Residue replacements in an antibody Fv modelled against mycothiol acetyltransferase

The target is the N-acetyltransferase domain of mycothiol acetyltransferase from Nocardia farcinica. The site is a mostly helical surface, rich in acidic side chains, with neighbouring loop and strand residues.

Target sequence: ITVRWTQRLDGETADAVRELLAAASAADGVAPVSEQAVLSLGEPGAARHLLAEHDGELAGYANLVPAHGDHPAMAEAAVAPARRGRGIGTALVREALAAGGADARVWAHGDRPAAKAVAARLGLRTARELWQMRRSLA

Starting antibody Fv: VH: QVQLQESGPGLVKPSETLSLTCTVSGFSVSGNGWHWVRQAPGKGLEWLGVIYGPTMTSYNTPFTSRLTISVDTSKNQFSLKLSSVTAADTAVYYCARFPTLGKYHWGQGTLVTVSS VL: EIVLTQSPDFQSVTPKEKVTITCRASQSVDTSLHWYQQKPDQSPKLLIKHGSTLESGIPSRFSGSGSGTDFTLTINSLEAEDAATYYCQQLFSQPYTFGQGTKLEIK

Computed backbone of the complex, before any changes:
């Protein structure tokens, strides 16, 4: 599993992410990331993009909006359904929390059993059932 | 084998809505990016837009107010609606798939004429 | 929007000749540029992906080169069946765009 950050996505990489997100939505019955995260794929901005590759193919994606004002850093992650159960989600969340800082939070929109497993492995508390995870003071 | 086939009326009156459907066989419409491209007679290719899943869309700038692309997973189809058409919208319309990995696919194309 | 400008618009060619078609992008598309052949009343047929990768089933007389803004499609020894219109396409940045086309005819 190889992970890398980028501030900007080229069109083919952004399309691969959109396809991954569409596959995750179809499998989970809910959108895997927020509308703002989707919009950020096509426009430069504050969001940072974390790409996970497995066997040379895109296997996971995380969006990180850095902390600003009173808002903590917020991350959202998705794993390709065909590549789940391989530690990709844990790698994405660990890396996003490291980049986001002490008060960073991760939203889990779908794939709730996997989100619980990641939270347990990383020692995270759910701040609001299964929809928010944060590393710190919970 | 993946196949894409356009269908819909070949004649549309000015000011009305052009409506086309692309039927996908050999592959699920879910979890992919699905494109519409058109070609006016004797002219070049023009990208219209794309849909990823039921709600993620992107439309070429001239069409943002008139174009809607949608997916019907129960029929394994995706569709195009272009409102307020004029003679300038006369073209062969193609549905297409441009995957990051694997083969590109194009439908056969269907001519839509906008005329009184 | 990224404008793709092809050159030439039209060329009348003799079989066995080497033919070169260029595509210039108004800004870098890295290697996200693809070449198509289209014959009358047919869908576009992909020839080259990512500037230089020959698509499966395409004759080896076709080749592509370039990255960034300047791309070239080469037909090394033209055959009569290569009479067609050729388009470049970028998938680097939405809205995706095509070149205006290059028509090749046989003398």
């Amino acid at each position: 599993i190889t992970v890398r950050w980028t501030q900007r996505l080229d069109g083919e990489t952004a399309d691969a992410v959109r396809e991954l997100l569409a596959a995750a939505s179809a499998a989970d019955g809910v959108a895997p990331v927020s509308e703002q995260a989707v919009l950020s794929l096509g426009e430069p901005g504050a969001a940072r993009h974390l790409l996970a590759e497995h066997d040379g193919e895109l296997a996971g994606y995380a969006n990180l909006v850095p902390a600003h004002g009173d808002h903590p850093a917020m991350a959202e992650a998705a794993v390709a359904p065909a590549r789940r159960g391989r530690g990709i989600g844990t790698a994405l969340v660990r890396e996003a929390l490291a980049a986001g800082g002490a008060d960073a939070r991760v939203w889990a929109h779908g794939d709730r059993p996997a989100a619980k497993a990641v939270a347990a492995r990383l020692g995270l508390r759910t701040a609001r059932e299964l929809w928010q995870m944060r590393r710190s003071l919970a | 084998q993946v196949q894409l086939q356009e269908s819909g009326p070949g004649l549309v009156k000015p000011s009305e809505t052009l409506s086309l459907t692309c039927t996908v066989s050999g592959f699920s419409v879910s979890g992919n990016g699905w494109h519409w491209v058109r070609q006016a007679p004797g002219k070049g290719l023009e990208w219209l837009g794309v849909i990823y899943g039921p709600t993620m869309t992107s439309y070429n700038t001239p069409f943002t107010s008139r174009l809607t692309i949608s997916v019907d997973t129960s029929k394994n189809q995706f569709s195009l609606k272009l409102s307020s058409v004029t003679a300038a919208d006369t073209a062969v319309y193609y549905c297409a798939r441009f995957p990051t990995l694997g083969k590109y696919h194009w439908g056969q194309g269907t001519l839509v004429t906008v005329s009184s | 929007e990224i404008v793709l400008t092809q050159s030439p618009d039209f060329q009348s060619v003799t079989p066995k000749e080497k033919v070169t078609i260029t595509c210039r992008a108004s800004q870098s598309v890295d290697t996200s540029l693809h070449w198509y052949q289209q014959k009358p009343d047919q869908s576009p047929k992909l020839l080259i992906k990512h500037g230089s990768t020959l698509e499966s089933g395409i004759p080896s007389r076709f080749s592509g080169s370039g990255s960034g803004t300047d791309f070239t499609l080469t037909i090394n020894s033209l055959e009569a069946e290569d009479a067609a219109t050729y388009y470049c396409q970028q998938l680097f940045s939405q809205p995706y765009t095509f070149g205006q086309g290059t028509k090749l005819e046989i003398k």

All structures and binding effects described here are computed, and none is measured. Numbering is sequential along each chain. Binder residues are marked VH or VL, and all others belong to the target.

In the starting model, VL meets target Asp10 to Asp15, while VH continues along the helix to Ala23 and reaches Val38 and Glu57. Each trial alters the template, meaning the best design so far, and is compared with it.

In trial 1, the VH p.Gly31Glu variant is predicted to perform far worse than the template. VH Gly31, in CDR-H1, grazes target Glu19, Ala22 and Ala23. The variant cannot be placed reliably, but a long acidic side chain here could crowd the helix and repel Glu19.

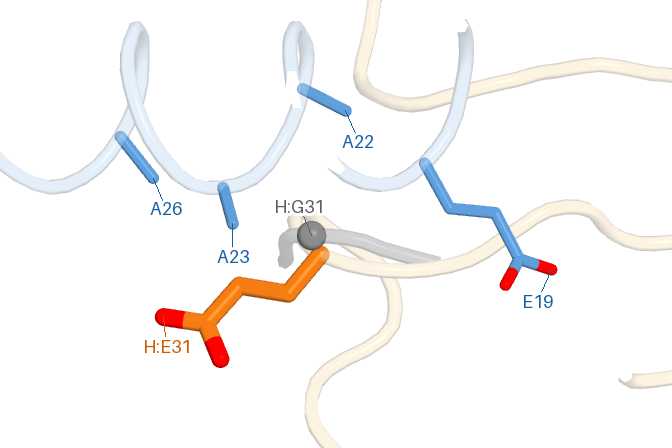
VH p.Gly31Glu beside target Glu19, Ala22, Ala23 and Ala26, with the old side chain gray, the new one orange and target residues blue. Only one of the repeated predictions is pictured each time, with dashes for its possible hydrogen bonds; a bond that most other predictions lack is treated as absent in the text.

In trial 2, predicted affinity following VH p.Met56Val and VL p.Gln94Leu turns out far lower. VH Met56, in CDR-H2, rests against target Arg18, Leu21, Ala22 and Val38, and VL Gln94, in CDR-L3, brushes Asp15 and Arg18. No dependable complex emerges. Valine may be too short for the largely nonpolar patch, or leucine ill suited to charged neighbours.

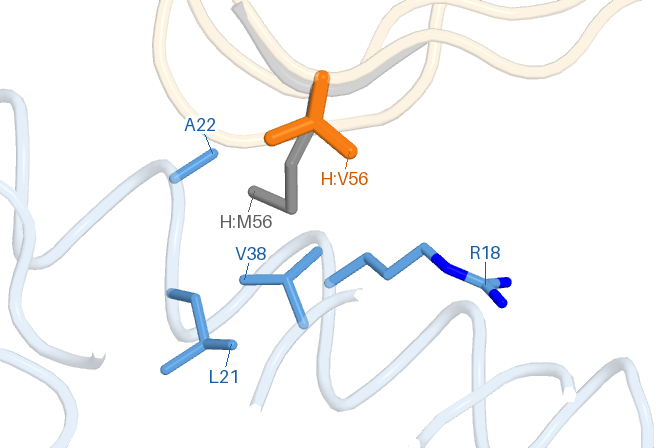
VH p.Met56Val, laid onto the template's pose, with target Arg18, Leu21, Ala22 and Val38.

Trial 3 sets VH p.Gly31Ser with VH p.Phe98Leu against the template, and the predicted advantage goes to the template. Both original residues lie at the edge of target Glu19, with VH Phe98 approaching from CDR-H3. The variant's placement is uncertain, and such light contacts do not explain the loss.

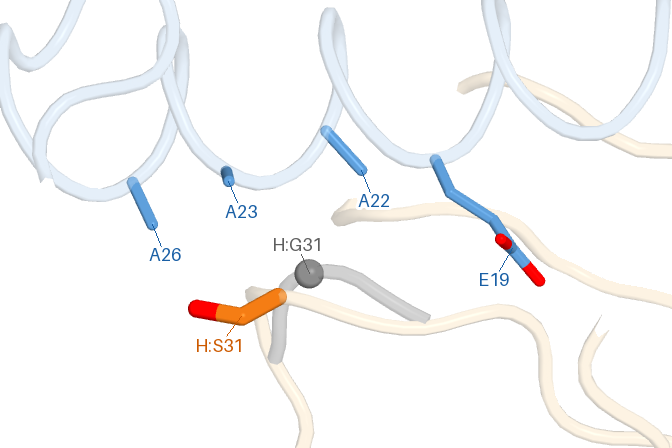
VH p.Gly31Ser with target Glu19, Ala22, Ala23 and Ala26.

Trial 4, VH p.Thr100Tyr with VL p.Leu91His, yields a gain in computed affinity. In CDR-H3, VH Thr100 touches only target Ala16, whereas the larger tyrosine also covers Glu12 and Thr13. In CDR-L3, VL His91 keeps leucine's packing and backbone hydrogen bond with Glu12, extends both to Gly11, and hydrogen bonds to Asp15. Nearby, VL Ser32 trades packing on Glu12 for a hydrogen bond to Asp10, and VL Asp30 no longer sits close to that like charge. Broader coverage and better polar pairing plausibly contribute, though neither replacement is isolated. Both enter the template.

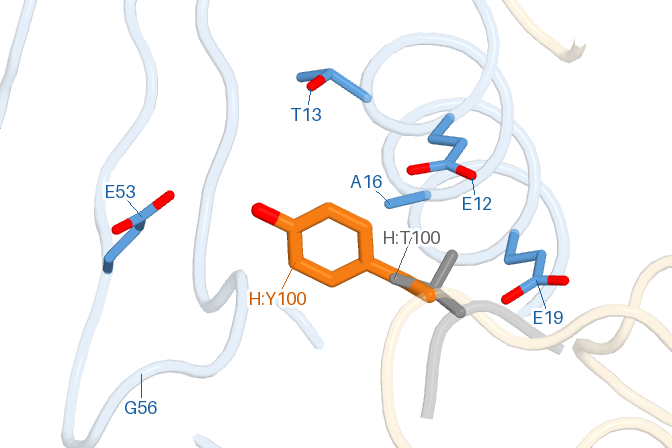
VH p.Thr100Tyr with target residues including Glu12, Thr13 and Ala16.

Trial 5 considers VL p.His91Val with VL p.Gln94Leu, a pair expected to worsen binding greatly. Valine cannot reproduce the side-chain hydrogen bonding of VL His91, which engages target Asp15, and leucine removes a polar group near Asp15 and Arg18. The acid may be left short of partners, although there is no trustworthy model to show this.

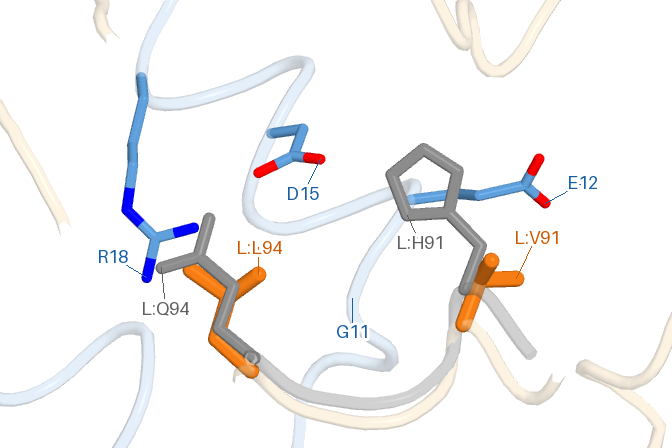
VL p.His91Val and VL p.Gln94Leu with target Gly11, Glu12, Asp15 and Arg18.

As far as predicted binding goes, VH p.Leu101His with VL p.His91Thr, in trial 6, is strongly detrimental. In the template, VH Leu101 of CDR-H3 leans on target Glu57, and VL His91 spans Gly11, Glu12 and Asp15. The new contacts are unresolved. Threonine is polar but may lack the necessary reach, and histidine may fit poorly against Glu57.

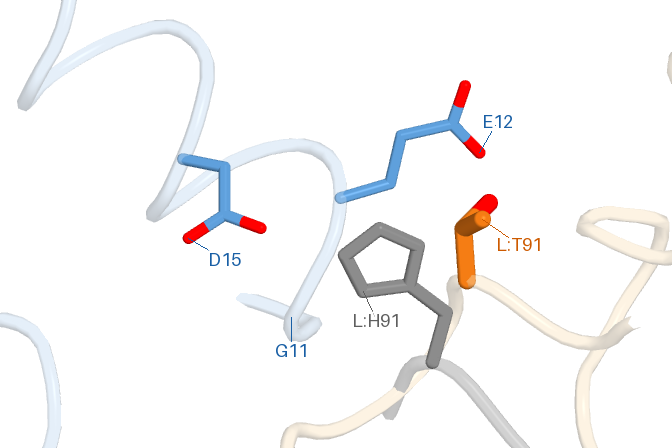
VL p.His91Thr with target Gly11, Glu12 and Asp15.

In trial 7, the variant carrying VH p.Gly33Asn and VL p.Tyr96Phe is predicted to perform far worse than the template. The backbone of VH Gly33, in CDR-H1, hydrogen bonds to target Glu19. VL Tyr96, in CDR-L3, hydrogen bonds to Asp15 and the Gly11 backbone. With no reliable structure, the possible causes include loss of the tyrosine hydroxyl and crowding of Glu19 by asparagine.

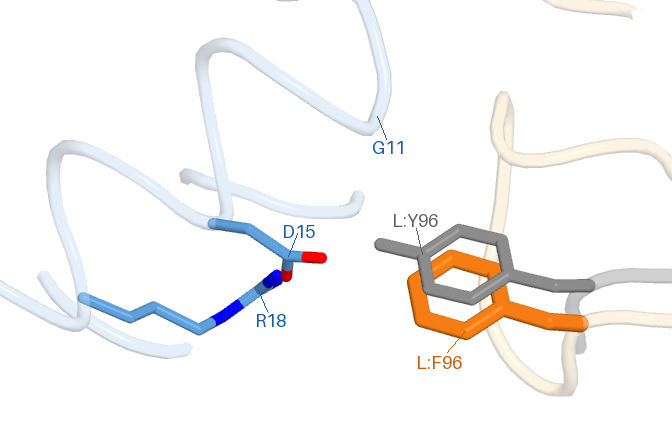
VL p.Tyr96Phe with target Gly11, Asp15 and Arg18.

In trial 8, modelled affinity following VH p.Gly33Ala and VL p.His34Asp is far lower. VL His34, in CDR-L1, hydrogen bonds to target Glu12, so aspartate would probably set one acid against another. The added methyl group might also disturb the approach of VH Gly33's backbone to Glu19. The variant's geometry is too uncertain to confirm either idea.

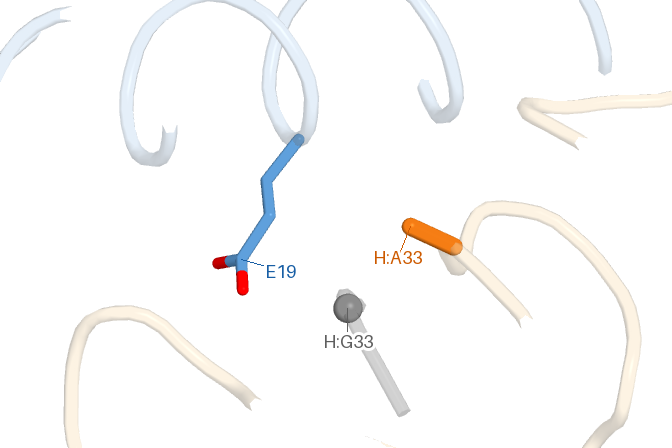
VH p.Gly33Ala with target Glu19.

Trial 9 compares VL p.Phe92Tyr plus VL p.Gln94Ser with the template, which holds a large predicted advantage. VL Phe92, in CDR-L3, lies against target Arg8 and Asp10 and forms a backbone hydrogen bond with Gly11, while VL Gln94 only skims Asp15 and Arg18. The variant has no well-defined placement, and the old contacts offer no clear reason for so large a loss.

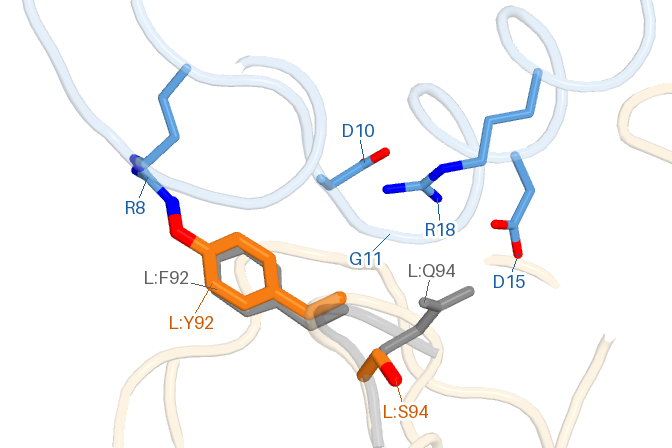
VL p.Phe92Tyr and VL p.Gln94Ser with target Arg8, Asp10, Gly11, Asp15 and Arg18.

Trial 10, VH p.Tyr100Ser with VL p.His91Val, yields a loss in computed affinity. VH Ser100 retains target Ala16 but gives up Glu12 and Thr13. VL Val91 loses histidine's hydrogen bonds and scarcely reaches Gly11 and Glu12. Hydrogen bonds from VH Gly33, VL Ser32 and VL His34 also disappear, although VH Met56 gains contact with Ala22. The smaller side chains appear to loosen the fit around the start of the helix.

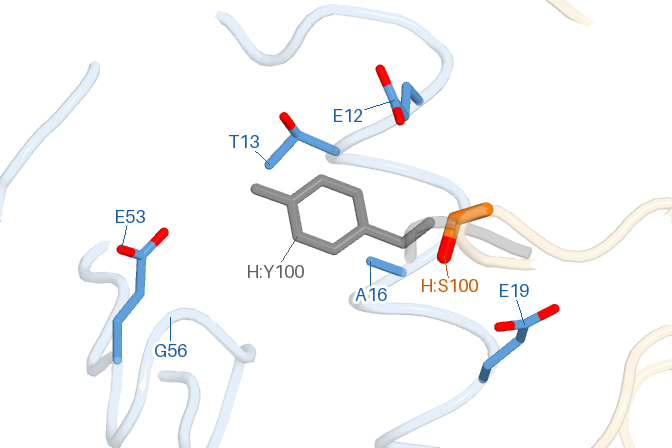
VH p.Tyr100Ser with target residues including Glu12, Thr13 and Ala16.

Trial 11 considers VH p.Tyr52Phe, which is expected to improve binding. This CDR-H2 ring stays against target Asp15, Arg18 and Glu19 but loses its hydrogen bond to Asp15. VH Met56 gains packing on Leu21 and Ala22, while VL His34 loses its bond to Glu12. A hydroxyl must shed water to enter an interface, and this one may not repay that cost. Its removal may also let the loop settle more closely. VH Phe52 joins the template.

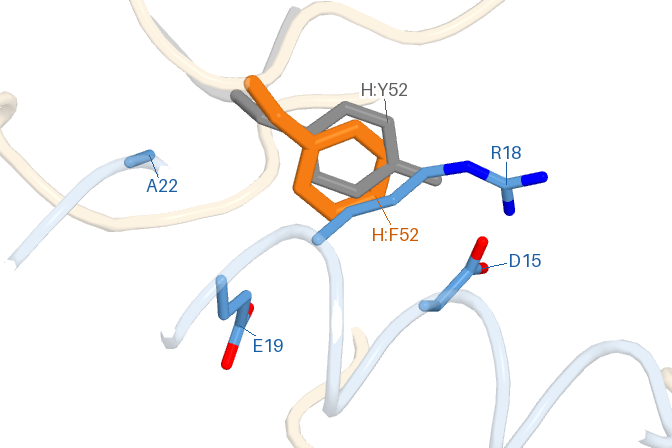
VH p.Tyr52Phe with target Asp15, Arg18, Glu19 and Ala22.

For predicted binding, VH p.Ser58Arg, in trial 12, is detrimental. VH Ser58, in CDR-H2, has no lasting contact with the target, whereas arginine presses against target Arg18. VL His91 also loses its packing on Glu12 and its hydrogen bond to Asp15. Local repulsion between the arginines probably outweighs any attraction to the acidic site as a whole.

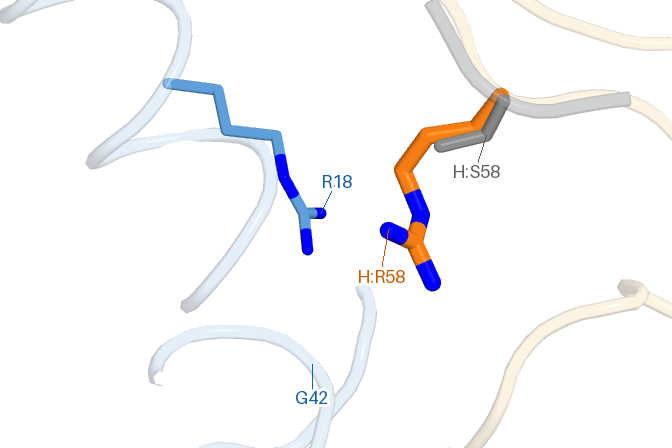
VH p.Ser58Arg with target Arg18 and Gly42.

In trial 13, the VH p.Met56Ser variant is predicted to perform worse than the template. Methionine covers target Arg18, Leu21, Ala22 and Val38, but serine only just reaches Val38, and VH Tyr100 loses its packing on Glu12. This single replacement suggests that the patch favors a long, nonpolar side chain.

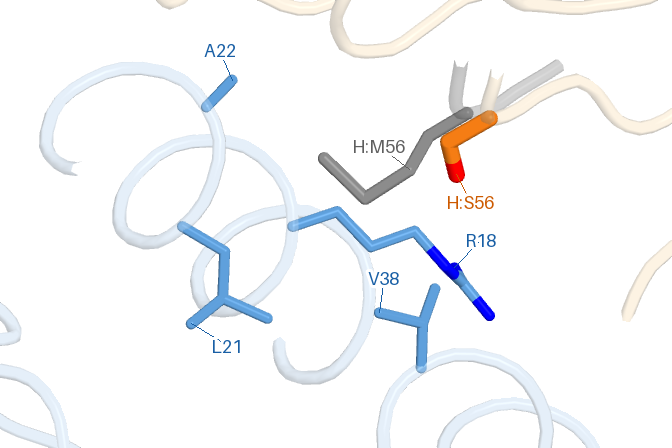
VH p.Met56Ser with target Arg18, Leu21, Ala22 and Val38.

In trial 14, predicted affinity following VL p.Phe92Tyr is essentially unchanged. Tyrosine preserves the packing on target Asp10 and the backbone bond with Gly11, and adds packing and a hydrogen bond to Arg8. That bond may merely replace one to water. The template keeps phenylalanine. The result points to VL p.Gln94Ser, or the combination, as the difficulty in trial 9, although the template has since changed.

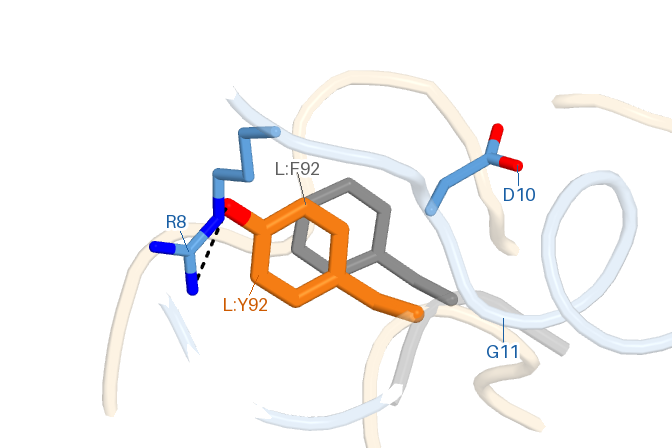
VL p.Phe92Tyr with target Arg8, Asp10 and Gly11.

Trial 15 sets VH p.Phe52Tyr with VL p.Tyr96Ala against the template, and the prediction favors the template by a wide margin. The first replacement restores the hydroxyl removed in trial 11. The second strips away the ring and hydroxyl that engage target Gly11 and Asp15. Both plausibly contribute, but no credible complex is available to inspect.

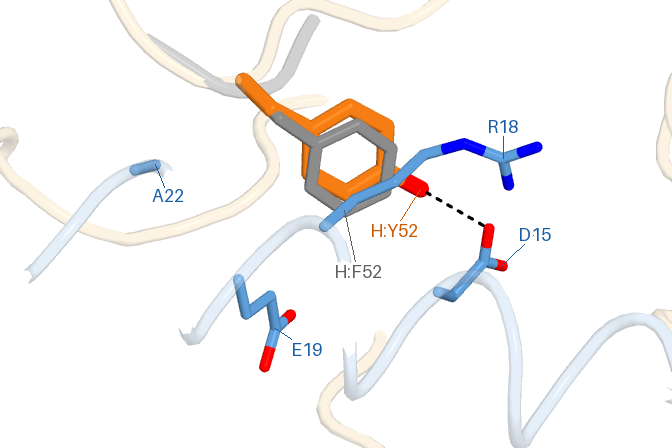
VH p.Phe52Tyr with target Asp15, Arg18, Glu19 and Ala22.

Trial 16, VH p.Gly31Ser with VH p.Asn32Gly, yields a gain in computed affinity. VH Ser31 settles against target Ala23, which glycine only grazes, and VH position 32 remains in faint contact with Glu19. VH Arg97, in CDR-H3, gains a salt bridge to Glu19, perhaps because the altered CDR-H1 leaves it room. The same serine appears in the losing pair of trial 3, so it cannot be credited alone. Both replacements enter the template.

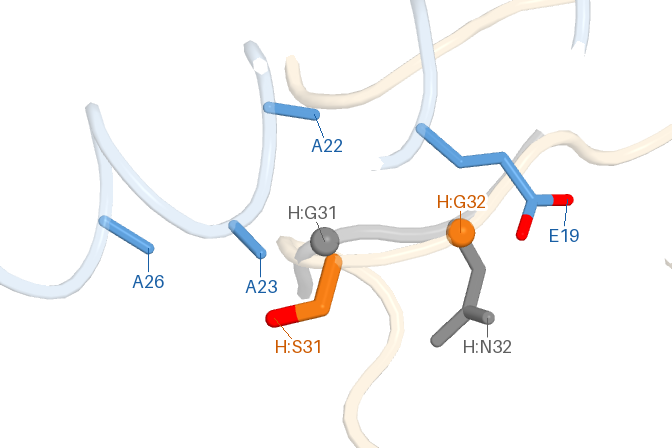
VH p.Gly31Ser and VH p.Asn32Gly with target Glu19, Ala22, Ala23 and Ala26.

Trial 17 considers VH p.Tyr100His with VL p.Tyr96Asn, a pair expected to weaken binding. VH His100 keeps contact with target Ala16 and exchanges packing on Glu12 for a hydrogen bond. VL Asn96 holds none of tyrosine's contacts with Gly11 and Asp15, and VL Ser32 loses its bond to Asp10. Asparagine's short reach is a likely cause, though it is not tested separately.

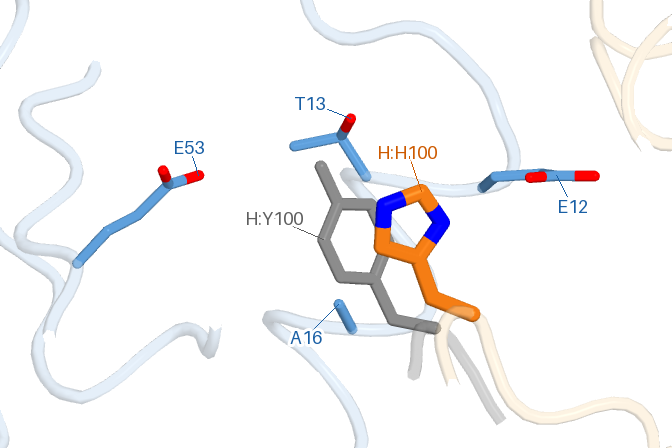
VH p.Tyr100His with target Glu12, Thr13, Ala16 and Glu53.

The best design overall is the template from trial 16, which is predicted to bind far better than the starting Fv and has a confidently modelled interface. It carries VH p.Gly31Ser, VH p.Asn32Gly, VH p.Tyr52Phe, VH p.Thr100Tyr and VL p.Leu91His.

Final sequence: VH: QVQLQESGPGLVKPSETLSLTCTVSGFSVSSGGWHWVRQAPGKGLEWLGVIFGPTMTSYNTPFTSRLTISVDTSKNQFSLKLSSVTAADTAVYYCARFPYLGKYHWGQGTLVTVSS VL: EIVLTQSPDFQSVTPKEKVTITCRASQSVDTSLHWYQQKPDQSPKLLIKHGSTLESGIPSRFSGSGSGTDFTLTINSLEAEDAATYYCQQHFSQPYTFGQGTKLEIK

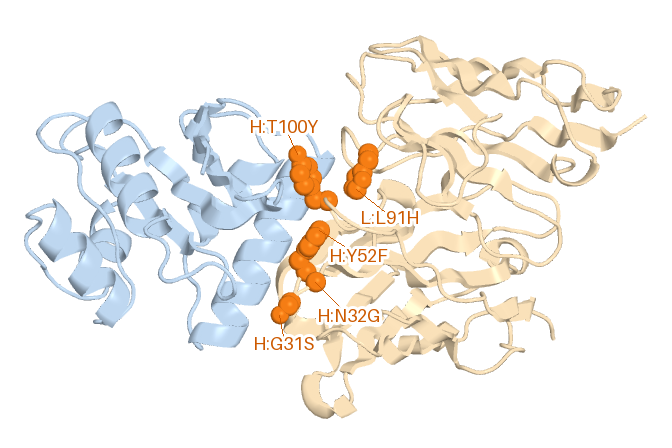
The whole final complex, with the target pale blue, the binder pale orange and side chains that differ from the start as orange spheres.

The predictions favor a binder that covers the target helix with large side chains. The clearest evidence, from single replacements, supports phenylalanine over tyrosine at VH 52, across Asp15, Arg18 and Glu19, and a long nonpolar residue at VH 56, against Arg18, Ala22 and Val38. Either phenylalanine or tyrosine serves at VL 92, beside Asp10.

They also favor polar partners for the target's acids, on evidence from paired replacements. Tyrosine at VH 100 and histidine at VL 91 flank Glu12, and tyrosine at VL 96 bridges Gly11 and Asp15. Small residues at VH 31 to 33 accompany the binding of Glu19 by VH Arg97 and the VH Gly33 backbone. VL Ser32, VL His50 and VH Leu101 complete the modelled interface at Asp10, Glu12 and Glu57, respectively.

The predictions disfavor like charges near one another, as with glutamate at VH 31, arginine at VH 58 and possibly aspartate at VL 34. They also disfavor shortening VH Met56 and, less certainly, shrinking VH Tyr100, VL His91 or VL Tyr96. Every pair that alters VH Gly33 or VL Gln94 is predicted to bind far worse, so both are best retained, although neither is tested alone.